# A nanobody against a bacterial SCP2 domain

A histidine sits on a helix amid a run of acidic residues, at the centre of the site considered here. The target is a bacterial SCP2 domain-containing protein, and the binder is a nanobody. Every structure and binding outcome below is a prediction, with no laboratory measurement behind it.

Target sequence: MASITHDLIEIAYKRFVEELPALEKLRLVARLELRGRGDVQVFRVSAPGPEISKGEPEDSRIEISVPRADFNDLADADLEHWHAAFEHGVVRVGGDPGVIRLLGGVIAKHEARTKLKKGR

Starting nanobody: EVQLVESGGGLVQAGGSLRLSCAASGSDFSLSPVGWYRQAPGKQRVVVASIFSSSRIYYSNSVKGRFTISRDNAKNTVYLQMNSLKPEDTAVYYCWLRDKNRRDYWGQGTQVTVSS

The two are predicted to dock like this:
Amino acid sequence: MASITHDLIEIAYKRFVEELPALEKLRLVARLELRGRGDVQVFRVSAPGPEISKGEPEDSRIEISVPRADFNDLADADLEHWHAAFEHGVVRVGGDPGVIRLLGGVIAKHEARTKLKKGR
Amino acid sequence: EVQLVESGGGLVQAGGSLRLSCAASGSDFSLSPVGWYRQAPGKQRVVVASIFSSSRIYYSNSVKGRFTISRDNAKNTVYLQMNSLKPEDTAVYYCWLRDKNRRDYWGQGTQVTVSS
């Protein structure tokens, strides 16, 4: 049975893939932690798909931690909002350093392409 | 029906300041995500700054430290204070609001031109 949280994770996934199609090719498995008042929900989210399940994954290479209220705001936001949230310490990213660098490279390449068309 | 009306754009020299205003009607403004996007010639519309339902504020890296977004819920108005303007800030600036149903609303746009 799909939950509201499950639907928001699907929306966020679709948004990321629309902006960064290369991410599906990386076939990543993420541990998503949503921090609420007095509780924490953990999800396994994998590309492609997404495949989403509740509980601690054994095979995740990246960990993403976000307060639930901010996740609800960010789920349908563009990539720049997610990047700003990371820089503000709202979205925390951990896991395999090589995977984190790879994601950073994909995001940086995307940002460079969108900025190369600046007005003349 | 939600309506957004921007004002405050214009021509300014590099290093100068402008303040944009956006008056909203027809929405539950105090709970709605609001913000400013901009579109330079030949480019996609991109976010500049936003205030979300959690009251969290986000800035794009290109404007952080120079621009300040604020809202006045009593006046249903969102503001963008733009300081230390650069020629690359030249764009049409659009007010943005997202309603309870996740629908996006946009203003007509206001031109900001920064001369060197």

Numbering is sequential along each chain rather than following an antibody scheme. That histidine is the target's H81, met at the start by the binder's V47, S50, F52 and Y58. CDR2 also reaches the target's D70 and D73, while CDR3 meets the loop residue D76. All mutations are in the binder, and each variant is compared with the working design, the best so far.

## The loop at D76

Problem: What does R98K do in CDR3?

Solution: It is predicted to bind better and becomes the working design. R98 forms a salt bridge with the target's D76 and a hydrogen bond to its backbone. Lysine keeps the bridge and rests against D76 without the backbone bond. Elsewhere, binder F52 reaches target L74, and binder S53 and S54 gain hydrogen bonds to D73 and D70, respectively. Lysine may preserve the charge pairing while letting CDR2 settle closer.

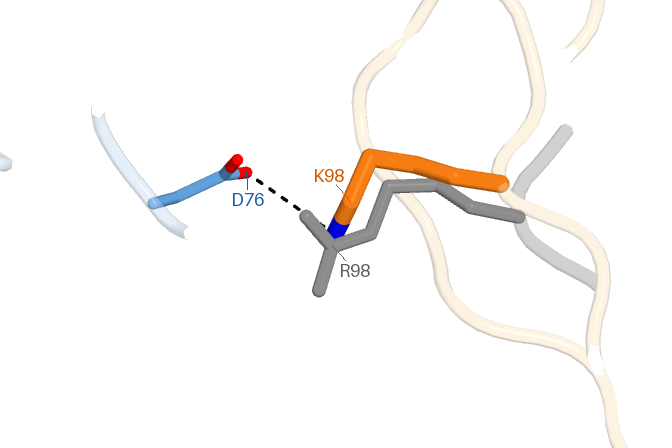
R98K beside target D76, with the old side chain in gray, the new in orange and the target's residues in blue. These views use one predicted model apiece and draw its polar contacts as dashes; the discussion ignores those that don't recur across predictions.

## CDR2 along the helices

Problem: How does S54Y/S55G/Y58M fare in CDR2?

Solution: This variant comes out ahead in the prediction and is carried forward. Y54 still touches target A69 but gives up serine's hydrogen bonds to D70 and D73. Position 55 has no lasting contact either way. Flexible M58 lies against target A85 and H88, where tyrosine covered H81, A84 and A85. Binder Y37 now packs against and hydrogen-bonds to H81, and binder P33 meets D73. Improved packing may outweigh the lost bonds, though no single mutation can be credited.

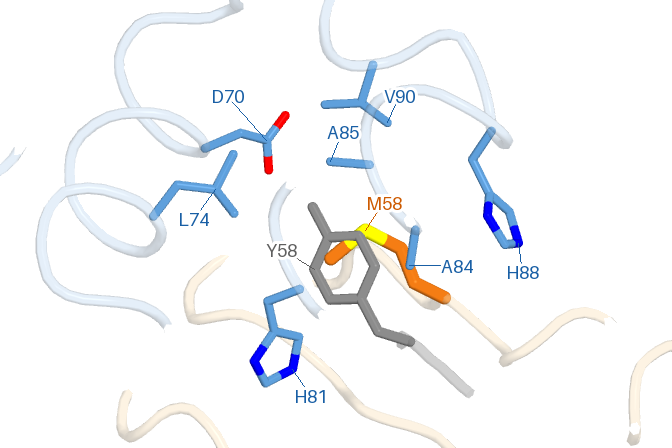
Y58M with target residues including H81, A84, A85 and H88.

Problem: What follows from F52K/Y59I/W96T, spanning CDR2 and CDR3?

Solution: It is predicted to bind far worse, with no reliable placement on the target. In the working design, F52 lies against target D73, L74 and H81, W96 also meets H81, and the Y59 backbone bonds to H88. Removing the aromatic cover from H81 is a plausible cause, but the mutations are not separated.

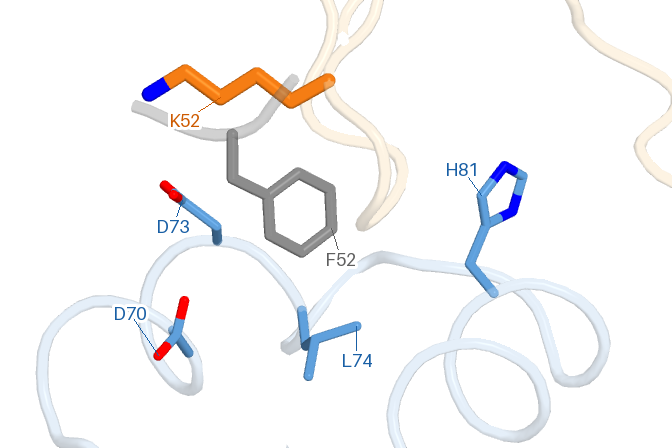
F52K with target D70, D73, L74 and H81.

Problem: Does I57Y in CDR2 make a difference?

Solution: It comes out behind in the prediction and is dropped. Both isoleucine and tyrosine only graze target H88, but binder P33 loses its contact with D73. The larger ring may shift the binder's loops, though its own contacts do not explain the result.

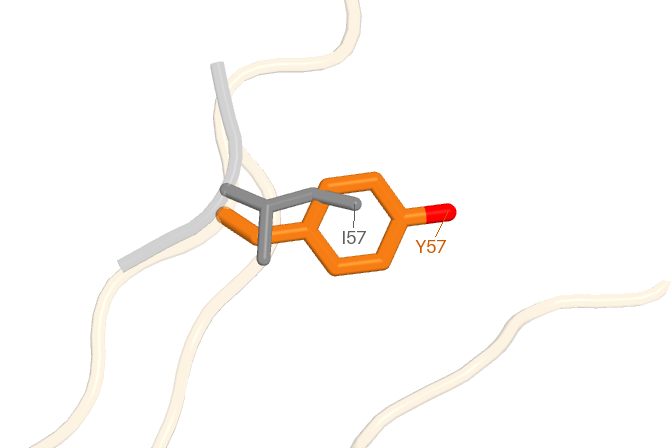
I57Y, with no target residue near enough to be drawn.

Problem: What happens with S53W/R56T in CDR2?

Solution: Predicted binding is much worse, and no dependable complex emerges. S53 hydrogen-bonds to target D73 through both backbone and side chain, while R56 forms a salt bridge with D70 and leans on V90. Tryptophan may crowd the serine's position, and threonine has no charge to offer D70. Either could contribute.

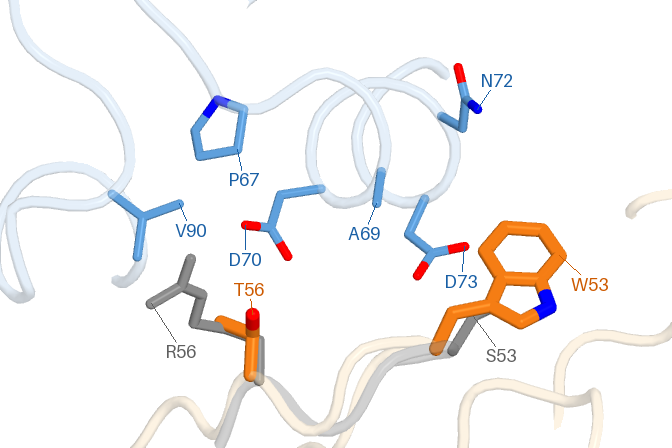
S53W/R56T with target residues including D70, D73 and V90.

Problem: How does S53N/Y59P compare in the same loop?

Solution: It falls far behind in the prediction, with its position on the target unresolved. Asparagine can form hydrogen bonds, but perhaps not with the geometry serine presents to target D73. Proline lacks an amide hydrogen and restricts the backbone, which could disturb the bond from Y59 to target H88.

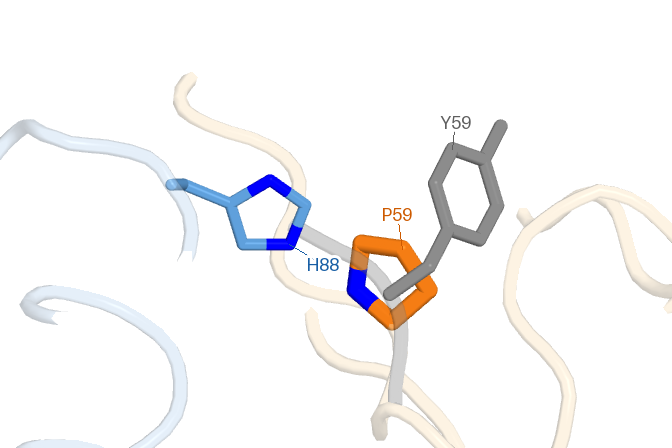
Y59P beside target H88.

Problem: And S53Q/Y59R at those positions?

Solution: Here too, binding is predicted to be far worse and the docking is uncertain. Glutamine may be too long to reproduce serine's bonds to target D73. Arginine could in principle keep the backbone bond to target H88, although it removes the tyrosine ring. The recurring loss of S53 is suggestive, but never occurs alone.

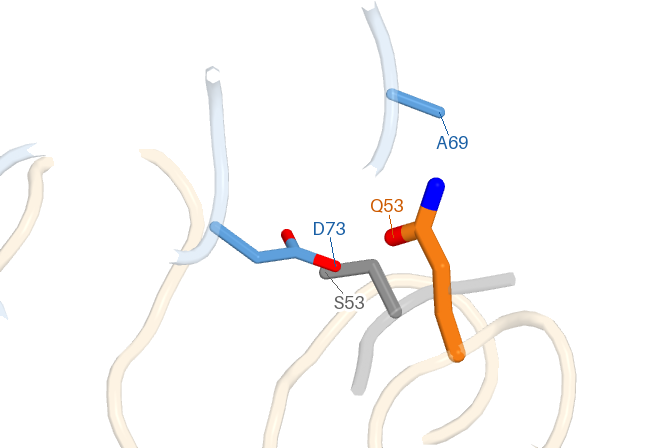
S53Q with target A69 and D73.

Problem: What is the effect of F52T alone?

Solution: The prediction puts it far behind, without a convincing bound arrangement. Phenylalanine spans target D73, L74 and H81. Short, polar threonine probably cannot fill that space, suggesting that position 52 needs substantial hydrophobic bulk.

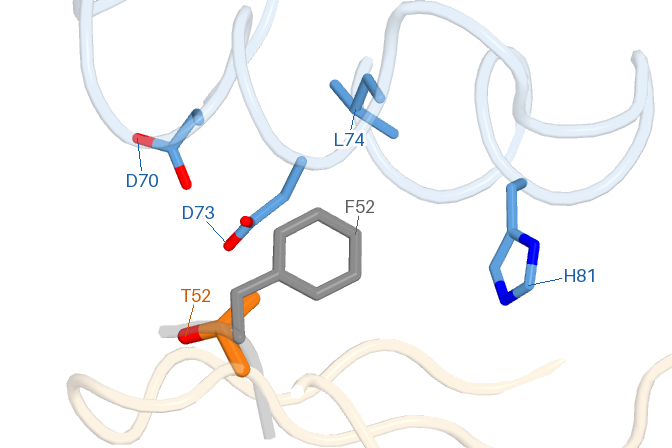
F52T with target D70, D73, L74 and H81.

## CDR3 near N72 and D76

Problem: How does the interface respond to R102N in CDR3?

Solution: This variant is predicted to bind far worse and finds no secure placement. R102 hydrogen-bonds to the backbone of target N72, and lies against D76 in a salt bridge. Asparagine is shorter and neutral, so the loss of reach, charge or both probably matters.

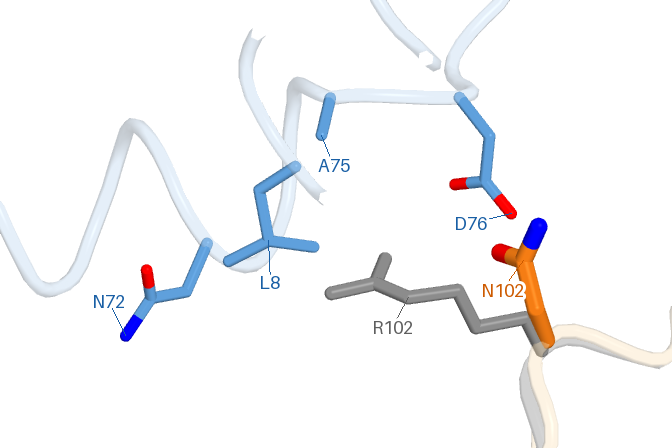
R102N with target L8, N72, A75 and D76.

Problem: What about K98N, also in CDR3?

Solution: It comes out well behind in the prediction, with no trustworthy complex. Asparagine cannot replace lysine's salt bridge to target D76. Since both arginine and lysine support a modelled interface, position 98 appears to need a long, positive side chain.

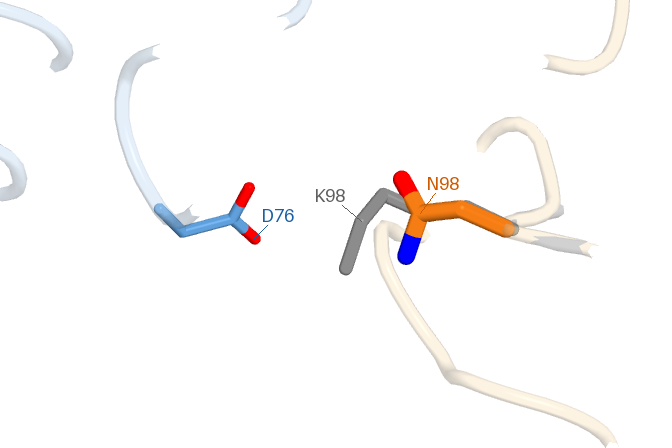
K98N beside target D76.

## The surface around D73 and H81

Problem: What does P33N/M58Y/K98R do across the CDRs?

Solution: It is predicted to bind much worse, and its binding mode is unclear. The mutations replace P33 against target D73, M58 against A85 and H88, and K98 opposite D76. Y58 and R98 both fit in the starting design, so suspicion falls on losing the rigid proline in CDR1, though the reversions may also cost something.

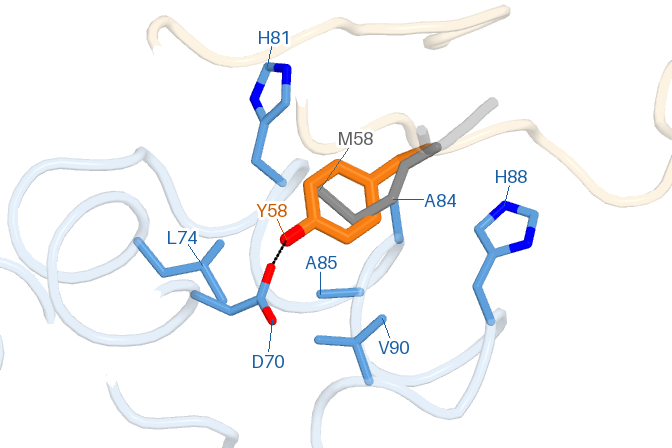
M58Y with target residues including H81, A85 and H88.

Problem: How does F52Y/M58Y fare in CDR2?

Solution: The pair lands far behind in the prediction, lacking a reliable fit. Y52 adds a hydroxyl where phenylalanine meets target D73, L74 and H81, and Y58 replaces the methionine against A85 and H88. The hydroxyl may be hard to bury, or the rings may crowd the surface around H81 together.

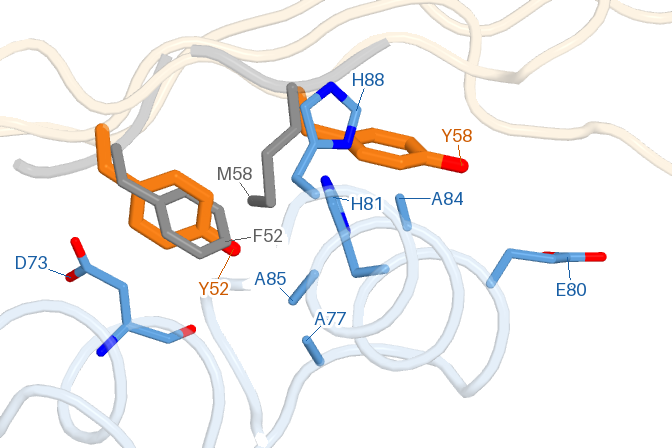
F52Y/M58Y with target residues including D73, H81, A85 and H88.

Problem: What comes of F52L/N101R, in CDR2 and CDR3?

Solution: It is predicted to bind better and becomes the working design. L52 keeps target D73 and L74, trading H81 for D70. Neither asparagine nor arginine at 101 holds a lasting contact, but binder R102 now reaches target L8. Binder Y37 loses its bond to D78, and both Y37 and S50 lose packing against H81. Leucine may fit more snugly, or the added charge may suit this acidic surface; their contributions cannot be separated.

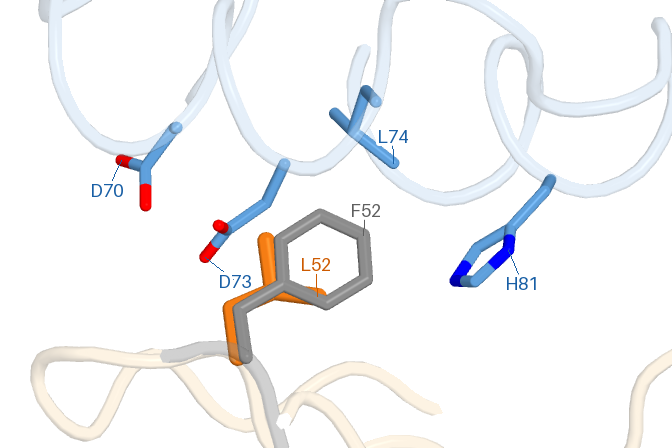
F52L with target D70, D73, L74 and H81.

Problem: What does W96P do at the base of CDR3?

Solution: Predicted binding is far worse, with no settled position on the target. The broad tryptophan ring lies against target H81. Proline removes that surface and constrains the backbone, so lost packing and a distorted loop are both possible explanations.

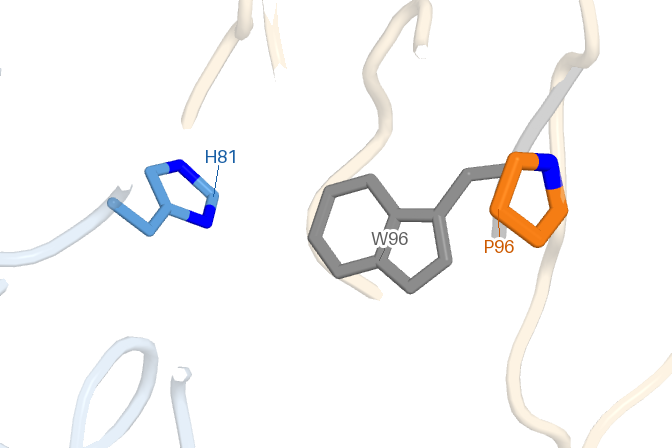
W96P beside target H81.

Problem: How does S53T/W96N compare?

Solution: It trails by a wide margin in the prediction and yields no credible complex. Threonine keeps a hydroxyl for target D73 but adds a methyl group that may crowd it. Asparagine offers target H81 much less surface than tryptophan. Either mutation could be responsible.

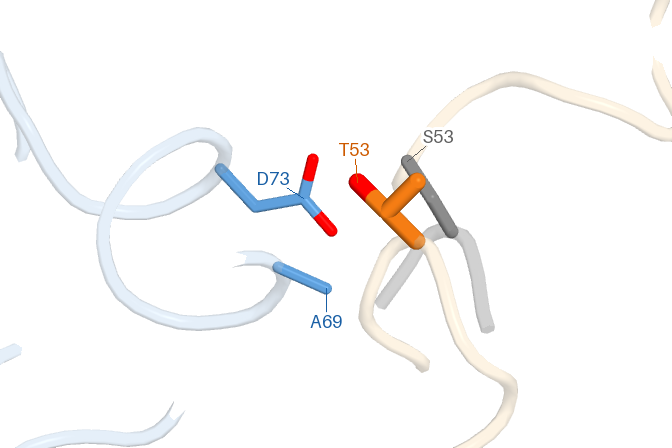
S53T with target A69 and D73.

## The edge by A69 and D70

Problem: What changes with Y54V/R56N in CDR2?

Solution: It comes out about level in the prediction, so the working design stays. V54 only brushes target A69 and D70, where tyrosine rested on A69. N56 swaps the salt bridge to D70 for a hydrogen bond and still touches target V90. Binder M58 gains contact with H81. In this combination, neither the ring at 54 nor the charge at 56 seems essential.

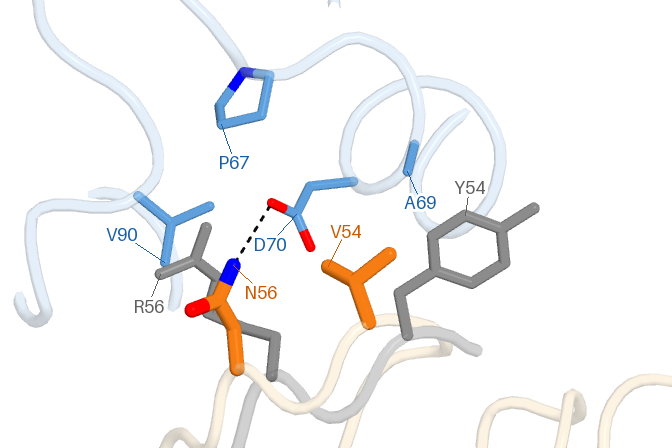
Y54V/R56N with target P67, A69, D70 and V90.

Problem: What is the result of Y54R?

Solution: It is predicted to bind far worse, and the complex cannot be placed with confidence. Arginine replaces the ring against target A69, at a position where neutral serine, tyrosine and valine all permit a modelled interface. The contacts do not explain this loss, though repulsion from nearby target R68 or binder R56 is conceivable.

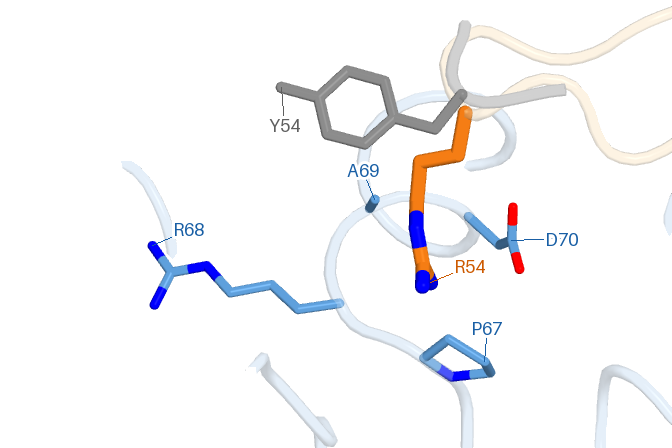
Y54R with target P67, R68, A69 and D70.

## The whole interface

The best design carries F52L/S54Y/S55G/Y58M/R98K/N101R. It comes out far ahead of the starting nanobody in the prediction, with a confidently modelled interface.

Final nanobody: EVQLVESGGGLVQAGGSLRLSCAASGSDFSLSPVGWYRQAPGKQRVVVASILSYGRIMYSNSVKGRFTISRDNAKNTVYLQMNSLKPEDTAVYYCWLKDKRRRDYWGQGTQVTVSS

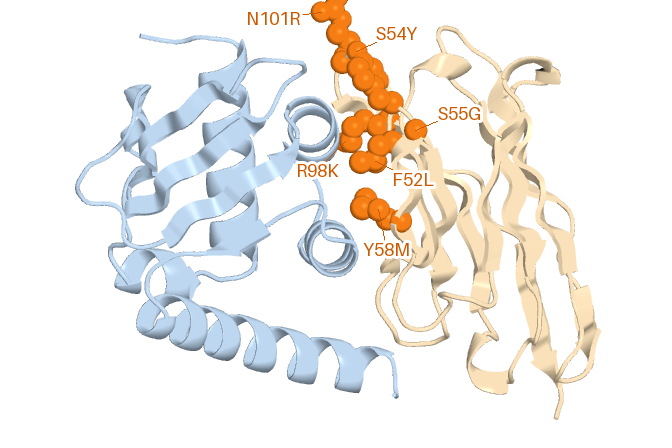
The final complex, with the target in pale blue, the binder in pale orange and side chains that differ from the start as orange spheres.

The predictions favor long, positive side chains in CDR3: lysine at binder position 98 for target D76, and arginine at 102, reaching the N72 backbone and L8. They also favor a hydrophobic residue at 52 against target D73 and L74, with leucine in the best design, and tryptophan at 96 against H81. Framework residues Y37 and V47, along with S50 in CDR2, complete the surroundings of that histidine.

Binder S53 and P33 at target D73, and M58 and Y59 at H88, appear worth keeping, although they are only ever changed alongside other residues. The edge is more forgiving, accepting several neutral residues at 54 and either arginine or asparagine at 56 opposite target D70.

The predictions argue against short polar replacements at 52, 98 or 102, proline at 96, tyrosine at 57 and arginine at 54. Acidic as this site is, they favor positive charge only in particular places, supported by close packing along the helices.